The target is the transcriptional regulator of NAD metabolism from Paenibacillaceae, possibly a single domain of it.

Target sequence: MSDRTERQKKLLNELASVDGAISGSELAERCQVTRQVVVHDIAILRAAGEPIVSTPRGYLLQRSPRLEERVLSVYHPPELTGVELQILVDYGFQIKDVIVEHPFYGELRGSLQLSSRRDVADFLKQIEANTGTLLSTLTDGYHLHTIQANSFAYLQEAIEQLQKNGIRVMA

Starting minibinder: GVVERYGLPEPDYFDMSFFIEAIQALDRDPSLSLAERRRLLREPLREQERRFPGDPPFTVIFRDEPQ

Every structure and outcome here comes from a computer prediction, and none has been measured in the lab.

Q: What happens on changing the binder's arginine 37 to leucine?

A: The mutant ranks lower than the starting design. Arg37, in the third helix, rests against the target's Tyr105, while leucine finds no lasting partner. The binder's Arg38 and Leu41 also lose that tyrosine, though its Leu34 picks it up. Arginine's reach may help hold this patch together.

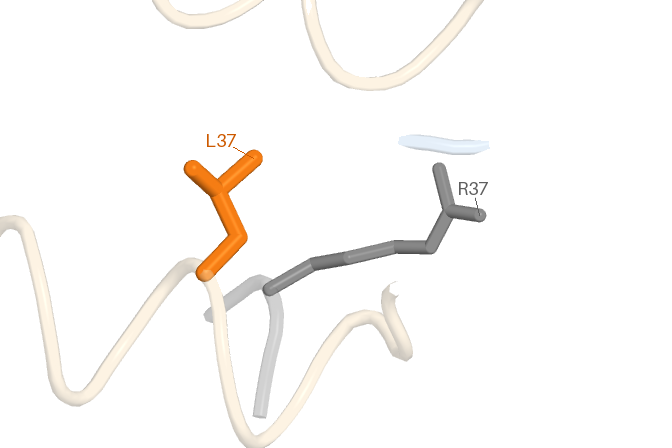
Arginine 37 to leucine, with the old binder overlaid on the new pose and no target residue near enough to draw; close-ups show old side chains in gray, new in orange and target residues in blue. These views use one predicted model apiece and draw its polar contacts as dashes; only those that persist from model to model count as bonds in the text.

Q: How about serine 17 to alanine together with proline 57 to alanine?

A: The pair is predicted to improve binding and becomes the working design. In the second helix, Ala17 meets the target's Asn130, where serine had no stable contact. Loop residue Ala57 gives up proline's packing on target Ser54 but keeps the backbone hydrogen bond to Ser111. The binder's Asp55 also gains a salt bridge to target Arg46. Neither replacement can be credited alone.

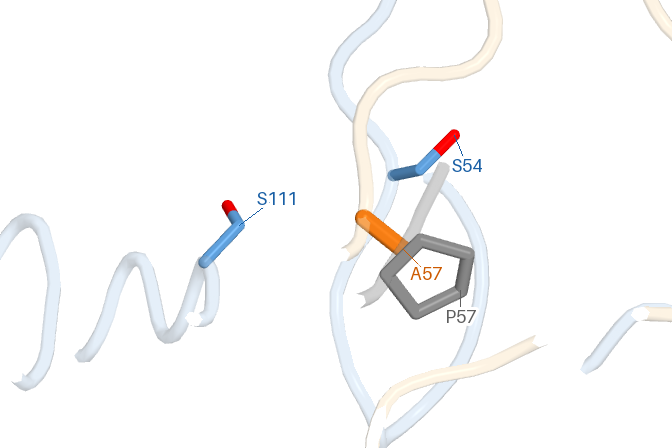
Proline 57 to alanine, beside target Ser54 and Ser111.

Q: What does glutamine 24 to arginine do?

A: The ranking holds about level. This second-helix position trades packing on the target's Leu138 for a hydrogen bond to Thr137, apparently an even exchange. Gln24 stays.

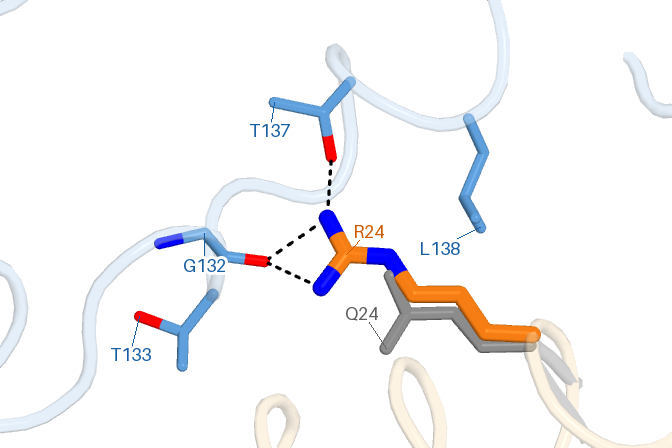
Glutamine 24 to arginine, near target Thr137 and Leu138.

Q: And aspartate 27 to asparagine with valine 60 to tryptophan?

A: This mutant ranks far lower. Position 27 moves its hydrogen bond from the target's His102 to Tyr105. On the binder's strand, Trp60 keeps valine's contact with target Leu108 and adds Tyr105, but the binder's Phe62 and Arg63 lose their hold on that tyrosine. The large ring may crowd its neighbors, although either replacement could be responsible.

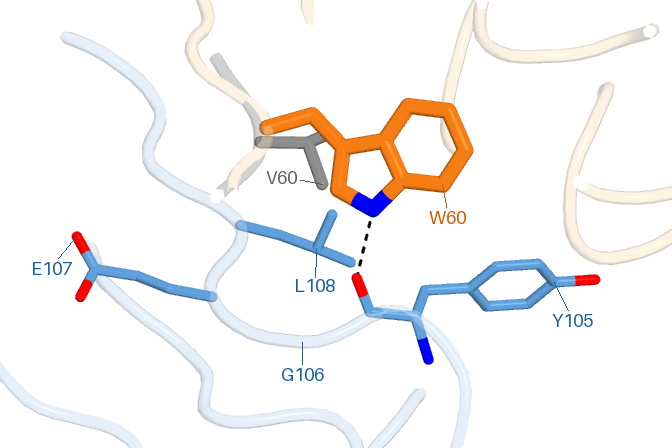
Valine 60 to tryptophan, alongside target Tyr105 through Leu108.

Q: What comes of arginine 38 to threonine plus threonine 59 to phenylalanine?

A: Together they are predicted to impair binding. Arg38 hydrogen-bonds to the backbone of the target's Phe104 and lies against Tyr105, which the shorter threonine only grazes. Phe59 preserves the strand's backbone bond to target Arg109 and adds packing there. Losing the arginine is a plausible cause, but it is not tested separately.

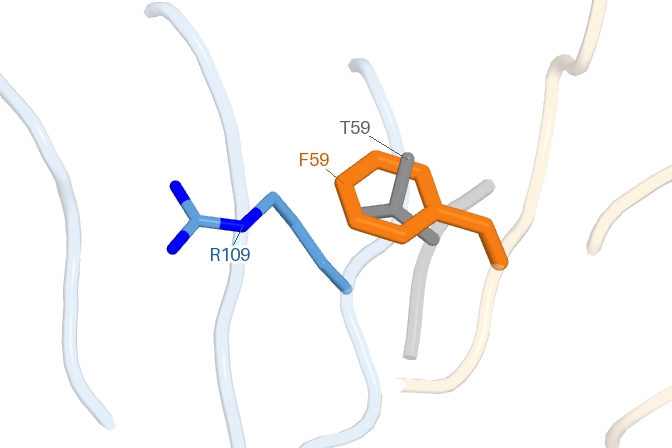
Threonine 59 to phenylalanine, next to target Arg109.

Q: How does leucine 41 to lysine fare?

A: It ranks much lower, and the model cannot place the binder reliably. Leu41 sits in the third helix against the target's Tyr105. A charged amine is probably a poor substitute for a hydrophobic side chain beside that ring.

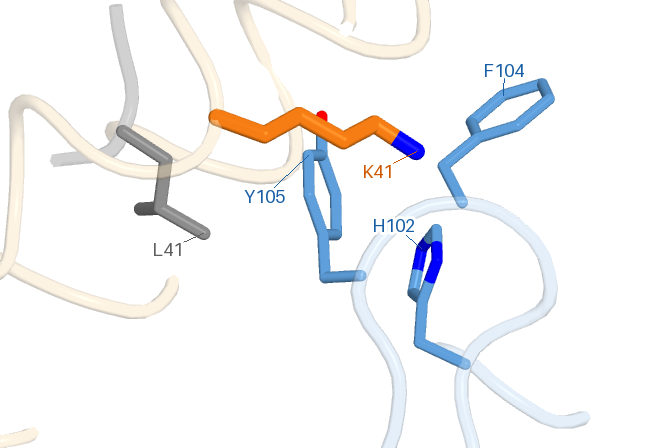
Leucine 41 to lysine, overlaid on the earlier pose near target His102, Phe104 and Tyr105.

Q: What about phenylalanine 58 to leucine?

A: The mutant ranks higher and takes over as the working design. Just ahead of the binder's strand, Leu58 retains phenylalanine's contacts with the target's Leu108 and Leu135 while letting go of Arg109. The backbone bond from binder Ala57 to target Ser111 goes too. A compact, branched side chain may simply fit better between the target's leucines.

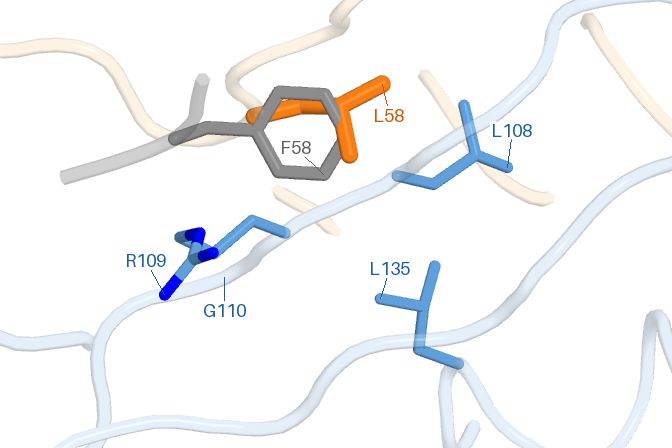
Phenylalanine 58 to leucine, among target Leu108, Arg109 and Leu135.

Q: What follows from isoleucine 20 to valine and phenylalanine 62 to tyrosine?

A: Predicted binding weakens. Ile20, in the second helix, covers the target's Thr133, Leu134 and Leu135; the smaller valine keeps only Leu135 and adds Leu138. Tyr62 lies against target Tyr105, as phenylalanine does. Either reduced helix packing or the added hydroxyl could explain the drop.

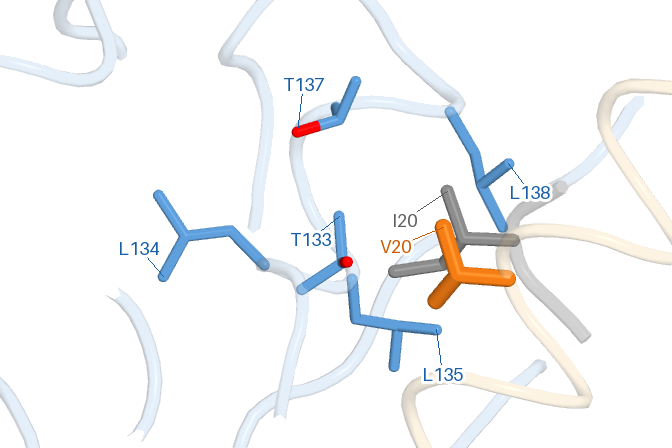
Isoleucine 20 to valine, facing target Thr133, Leu134, Leu135 and Leu138.

Q: What is the effect of valine 60 to lysine?

A: It is predicted to impair binding severely, leaving no trustworthy arrangement of the complex. Val60 presses against the target's Leu108, a hydrophobic neighbor that offers a charge no compensation. Lysine, like the earlier tryptophan, may also be too large here.

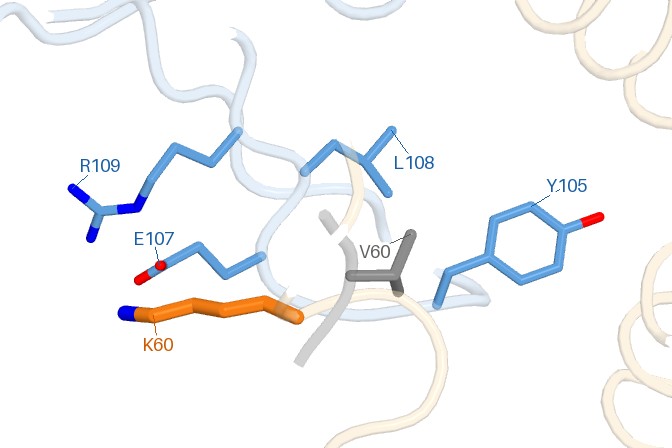
Valine 60 to lysine, overlaid on the earlier pose near target Tyr105 and Leu108.

Q: How do alanine 17 to isoleucine and phenylalanine 62 to methionine work together?

A: The mutant falls far down the ranking, with its placement uncertain. In the working design, Ala17 just brushes the target's Gly132 and Phe62 rests on Tyr105. Isoleucine may need too much room, or methionine may stand in poorly for a flat ring; the two effects cannot be separated.

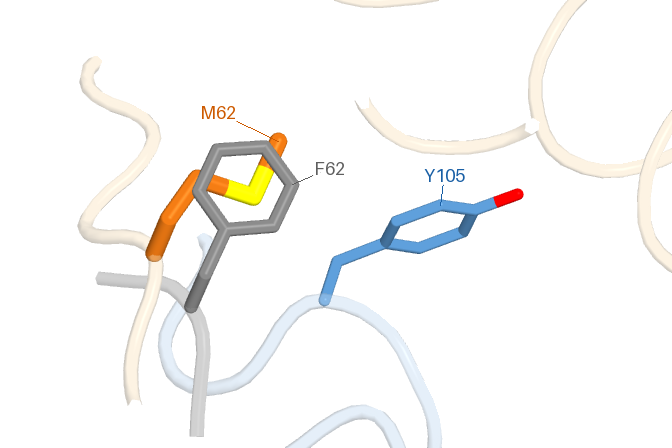
Phenylalanine 62 to methionine, with target Tyr105.

Q: What happens with arginine 63 to glutamate?

A: Predicted binding hardly moves, and Arg63 is kept. Just past the strand, arginine forms salt bridges with the target's Glu101 and Glu107, whereas glutamate only skims Tyr105 and Gly106. Despite their appealing chemistry, those bridges seem to contribute little.

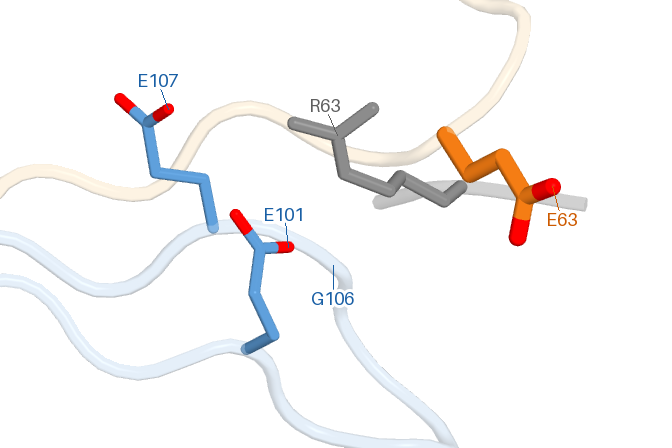
Arginine 63 to glutamate, near target Glu101, Gly106 and Glu107.

Q: And isoleucine 61 to arginine?

A: This replacement is predicted to improve binding and joins the working design. The strand's backbone bond to the target's Glu107 persists, isoleucine's packing on it disappears, and the binder's Val60 gains contact with target Tyr105. A positive charge near Glu107 could help, but Arg61 shows no salt bridge, so the contacts leave the gain partly unexplained.

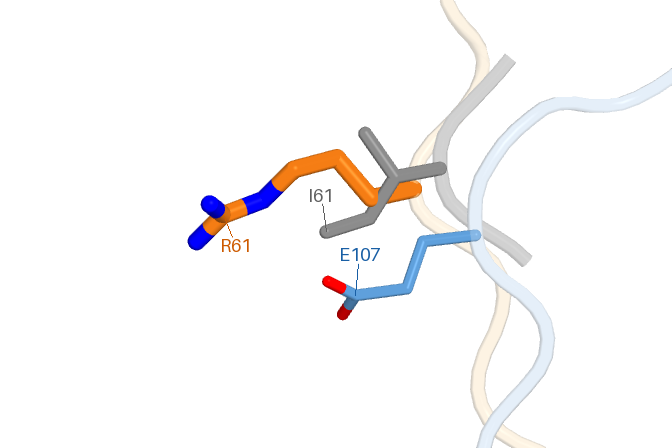
Isoleucine 61 to arginine, opposite target Glu107.

Q: What does leucine 26 to serine change?

A: The mutant ranks far lower. Leu26, in the second helix, has only glancing contact with the target's Tyr105, and serine adds a hydrogen bond to it. Meanwhile the binder's Val60 loses that tyrosine. Leucine may be supporting the binder's own fold, a job a small polar residue would do poorly.

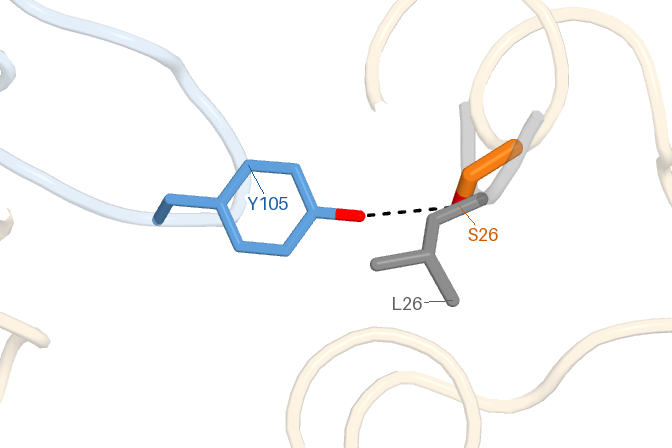
Leucine 26 to serine, beside target Tyr105.

Q: How about aspartate 64 to glycine?

A: The ranking is essentially unchanged, so Asp64 remains. Neither residue makes lasting contact with the target from this spot in the binder's tail.

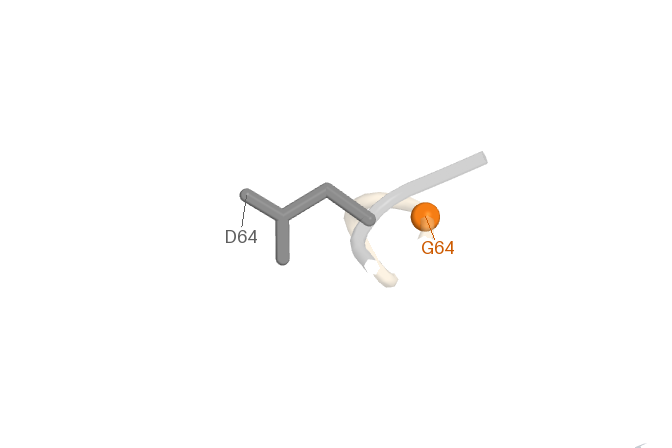
Aspartate 64 to glycine, with no target residue close enough to draw.

Q: What comes of glycine 54 to leucine in the binder?

A: Predicted binding drops sharply. This loop position keeps its backbone hydrogen bond to the target's Arg46, and leucine adds packing on Ala47, so its contacts do not explain the loss. The loop may need a backbone shape that glycine adopts more easily.

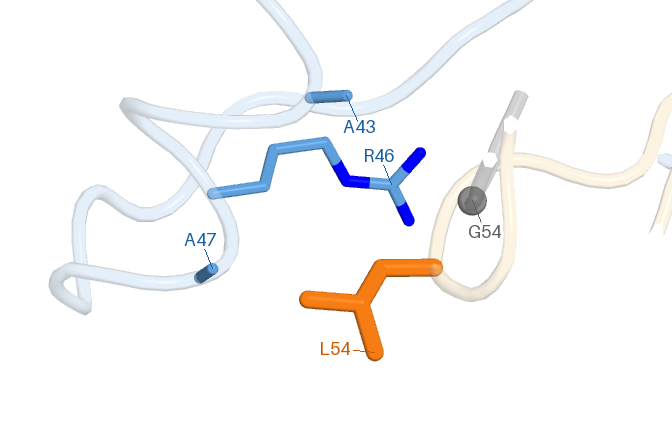
Glycine 54 to leucine, near target Ala43, Arg46 and Ala47.

Q: How does leucine 58 to tyrosine turn out?

A: It ranks much lower. Leucine nestles against the target's Leu108 and Leu135, but tyrosine loses both and only brushes Arg109 and Gly110. Since phenylalanine also trails leucine, the site seems to prefer a smaller nonpolar group, with a hydroxyl-bearing ring especially hard to accommodate.

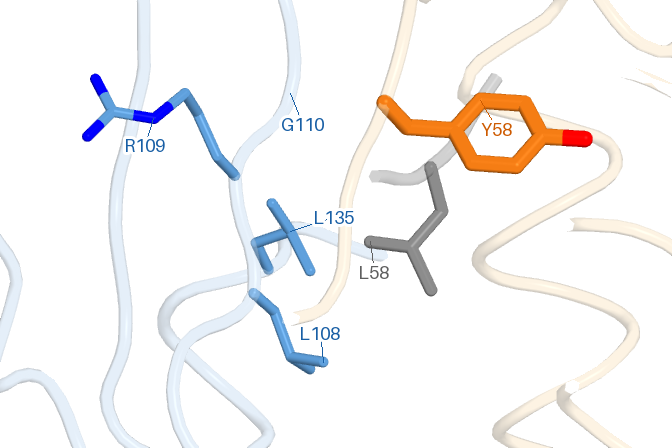
Leucine 58 to tyrosine, with target Leu108, Arg109, Gly110 and Leu135.

Q: What about arginine 37 to lysine?

A: The replacement is predicted to impair binding. In the working design, Arg37 spans the target's Phe104 and Tyr105, while lysine reaches only Tyr105. Positive charge alone seems insufficient, perhaps because arginine's flat guanidinium group suits aromatic neighbors.

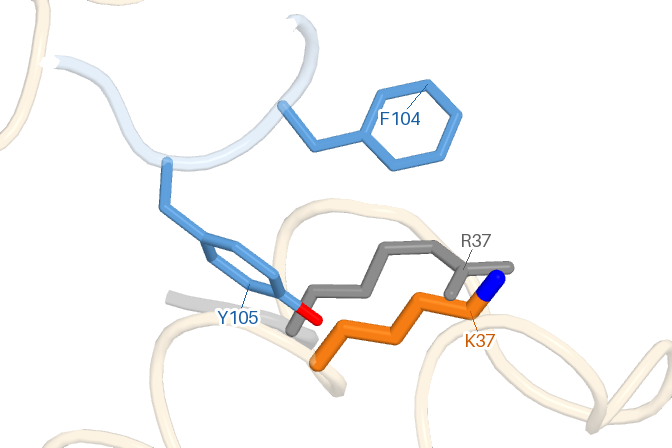
Arginine 37 to lysine, against target Phe104 and Tyr105.

Q: And arginine 37 to histidine?

A: This mutant ranks lower. Histidine touches both the target's Phe104 and Tyr105 and hydrogen-bonds to the latter, yet the binder's Arg38 and Val60 lose contact with that tyrosine. Taken with leucine and lysine, this suggests that arginine's combination of length and a flat, charged tip suits the site.

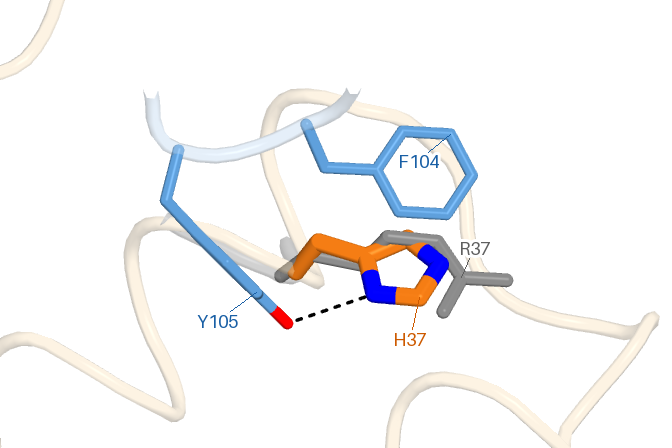
Arginine 37 to histidine, beside target Phe104 and Tyr105.

Q: What happens with phenylalanine 52 to glutamate and glutamine 67 to tyrosine?

A: The mutant ranks about the same and is not adopted. Loop residue Phe52 packs against the target's Val39, and the terminal Gln67 grazes Pro103. Neither new residue keeps a stable contact, so both positions look peripheral, unless their effects cancel.

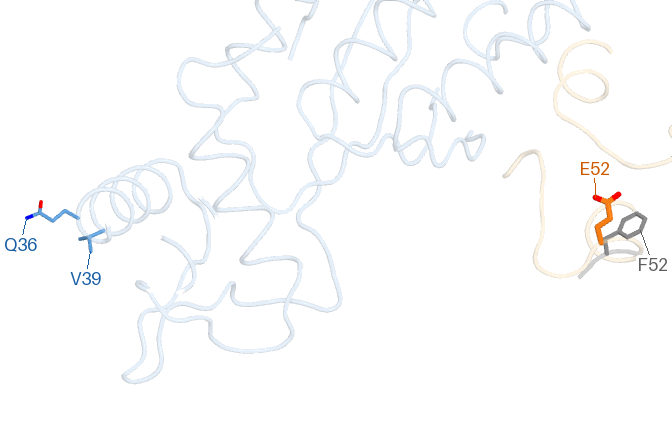
Phenylalanine 52 to glutamate, near target Gln36 and Val39.

The best design overall carries serine 17 to alanine, proline 57 to alanine, phenylalanine 58 to leucine and isoleucine 61 to arginine. It ranks far higher than the start, and its interface is predicted with confidence.

Final sequence: GVVERYGLPEPDYFDMAFFIEAIQALDRDPSLSLAERRRLLREPLREQERRFPGDPALTVRFRDEPQ

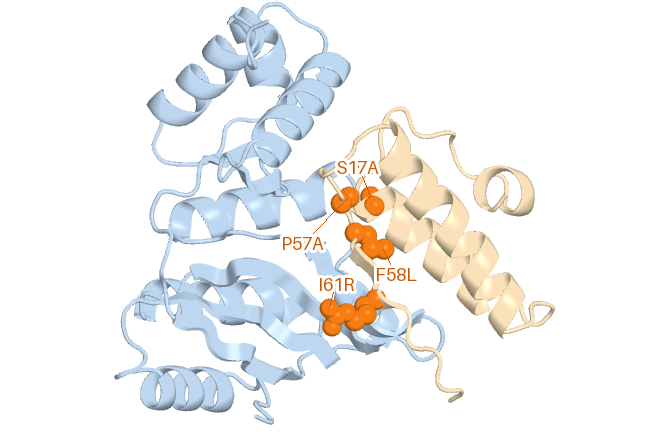
The final complex, with the target pale blue, the binder pale orange and side chains that differ from the start as orange spheres.

For this target, the predictions favor a binder that surrounds its Phe104 and Tyr105, using arginine at 37, hydrophobic leucine at 41 and, less certainly, Arg38 and Phe62. They also favor a strand that pairs backbone to backbone with the target's Glu107 and Arg109, with arginine at 61. Compact nonpolar side chains, the binder's Leu58 and Val60, suit the hydrophobic patch formed by target Leu108 and Leu135. From the second helix, Ile20 extends that packing and Asp27 hydrogen-bonds to target His102, though neither is tested alone.

The predictions argue against lysine at binder positions 41 and 60, aromatic rings at 58, and giving up Leu26 or Gly54. Positions 24, 63 and 64 look more forgiving. An extra hydrogen bond or contact is no guarantee of stronger predicted binding, and side chains that fit the target's aromatic and hydrophobic surfaces appear to matter more.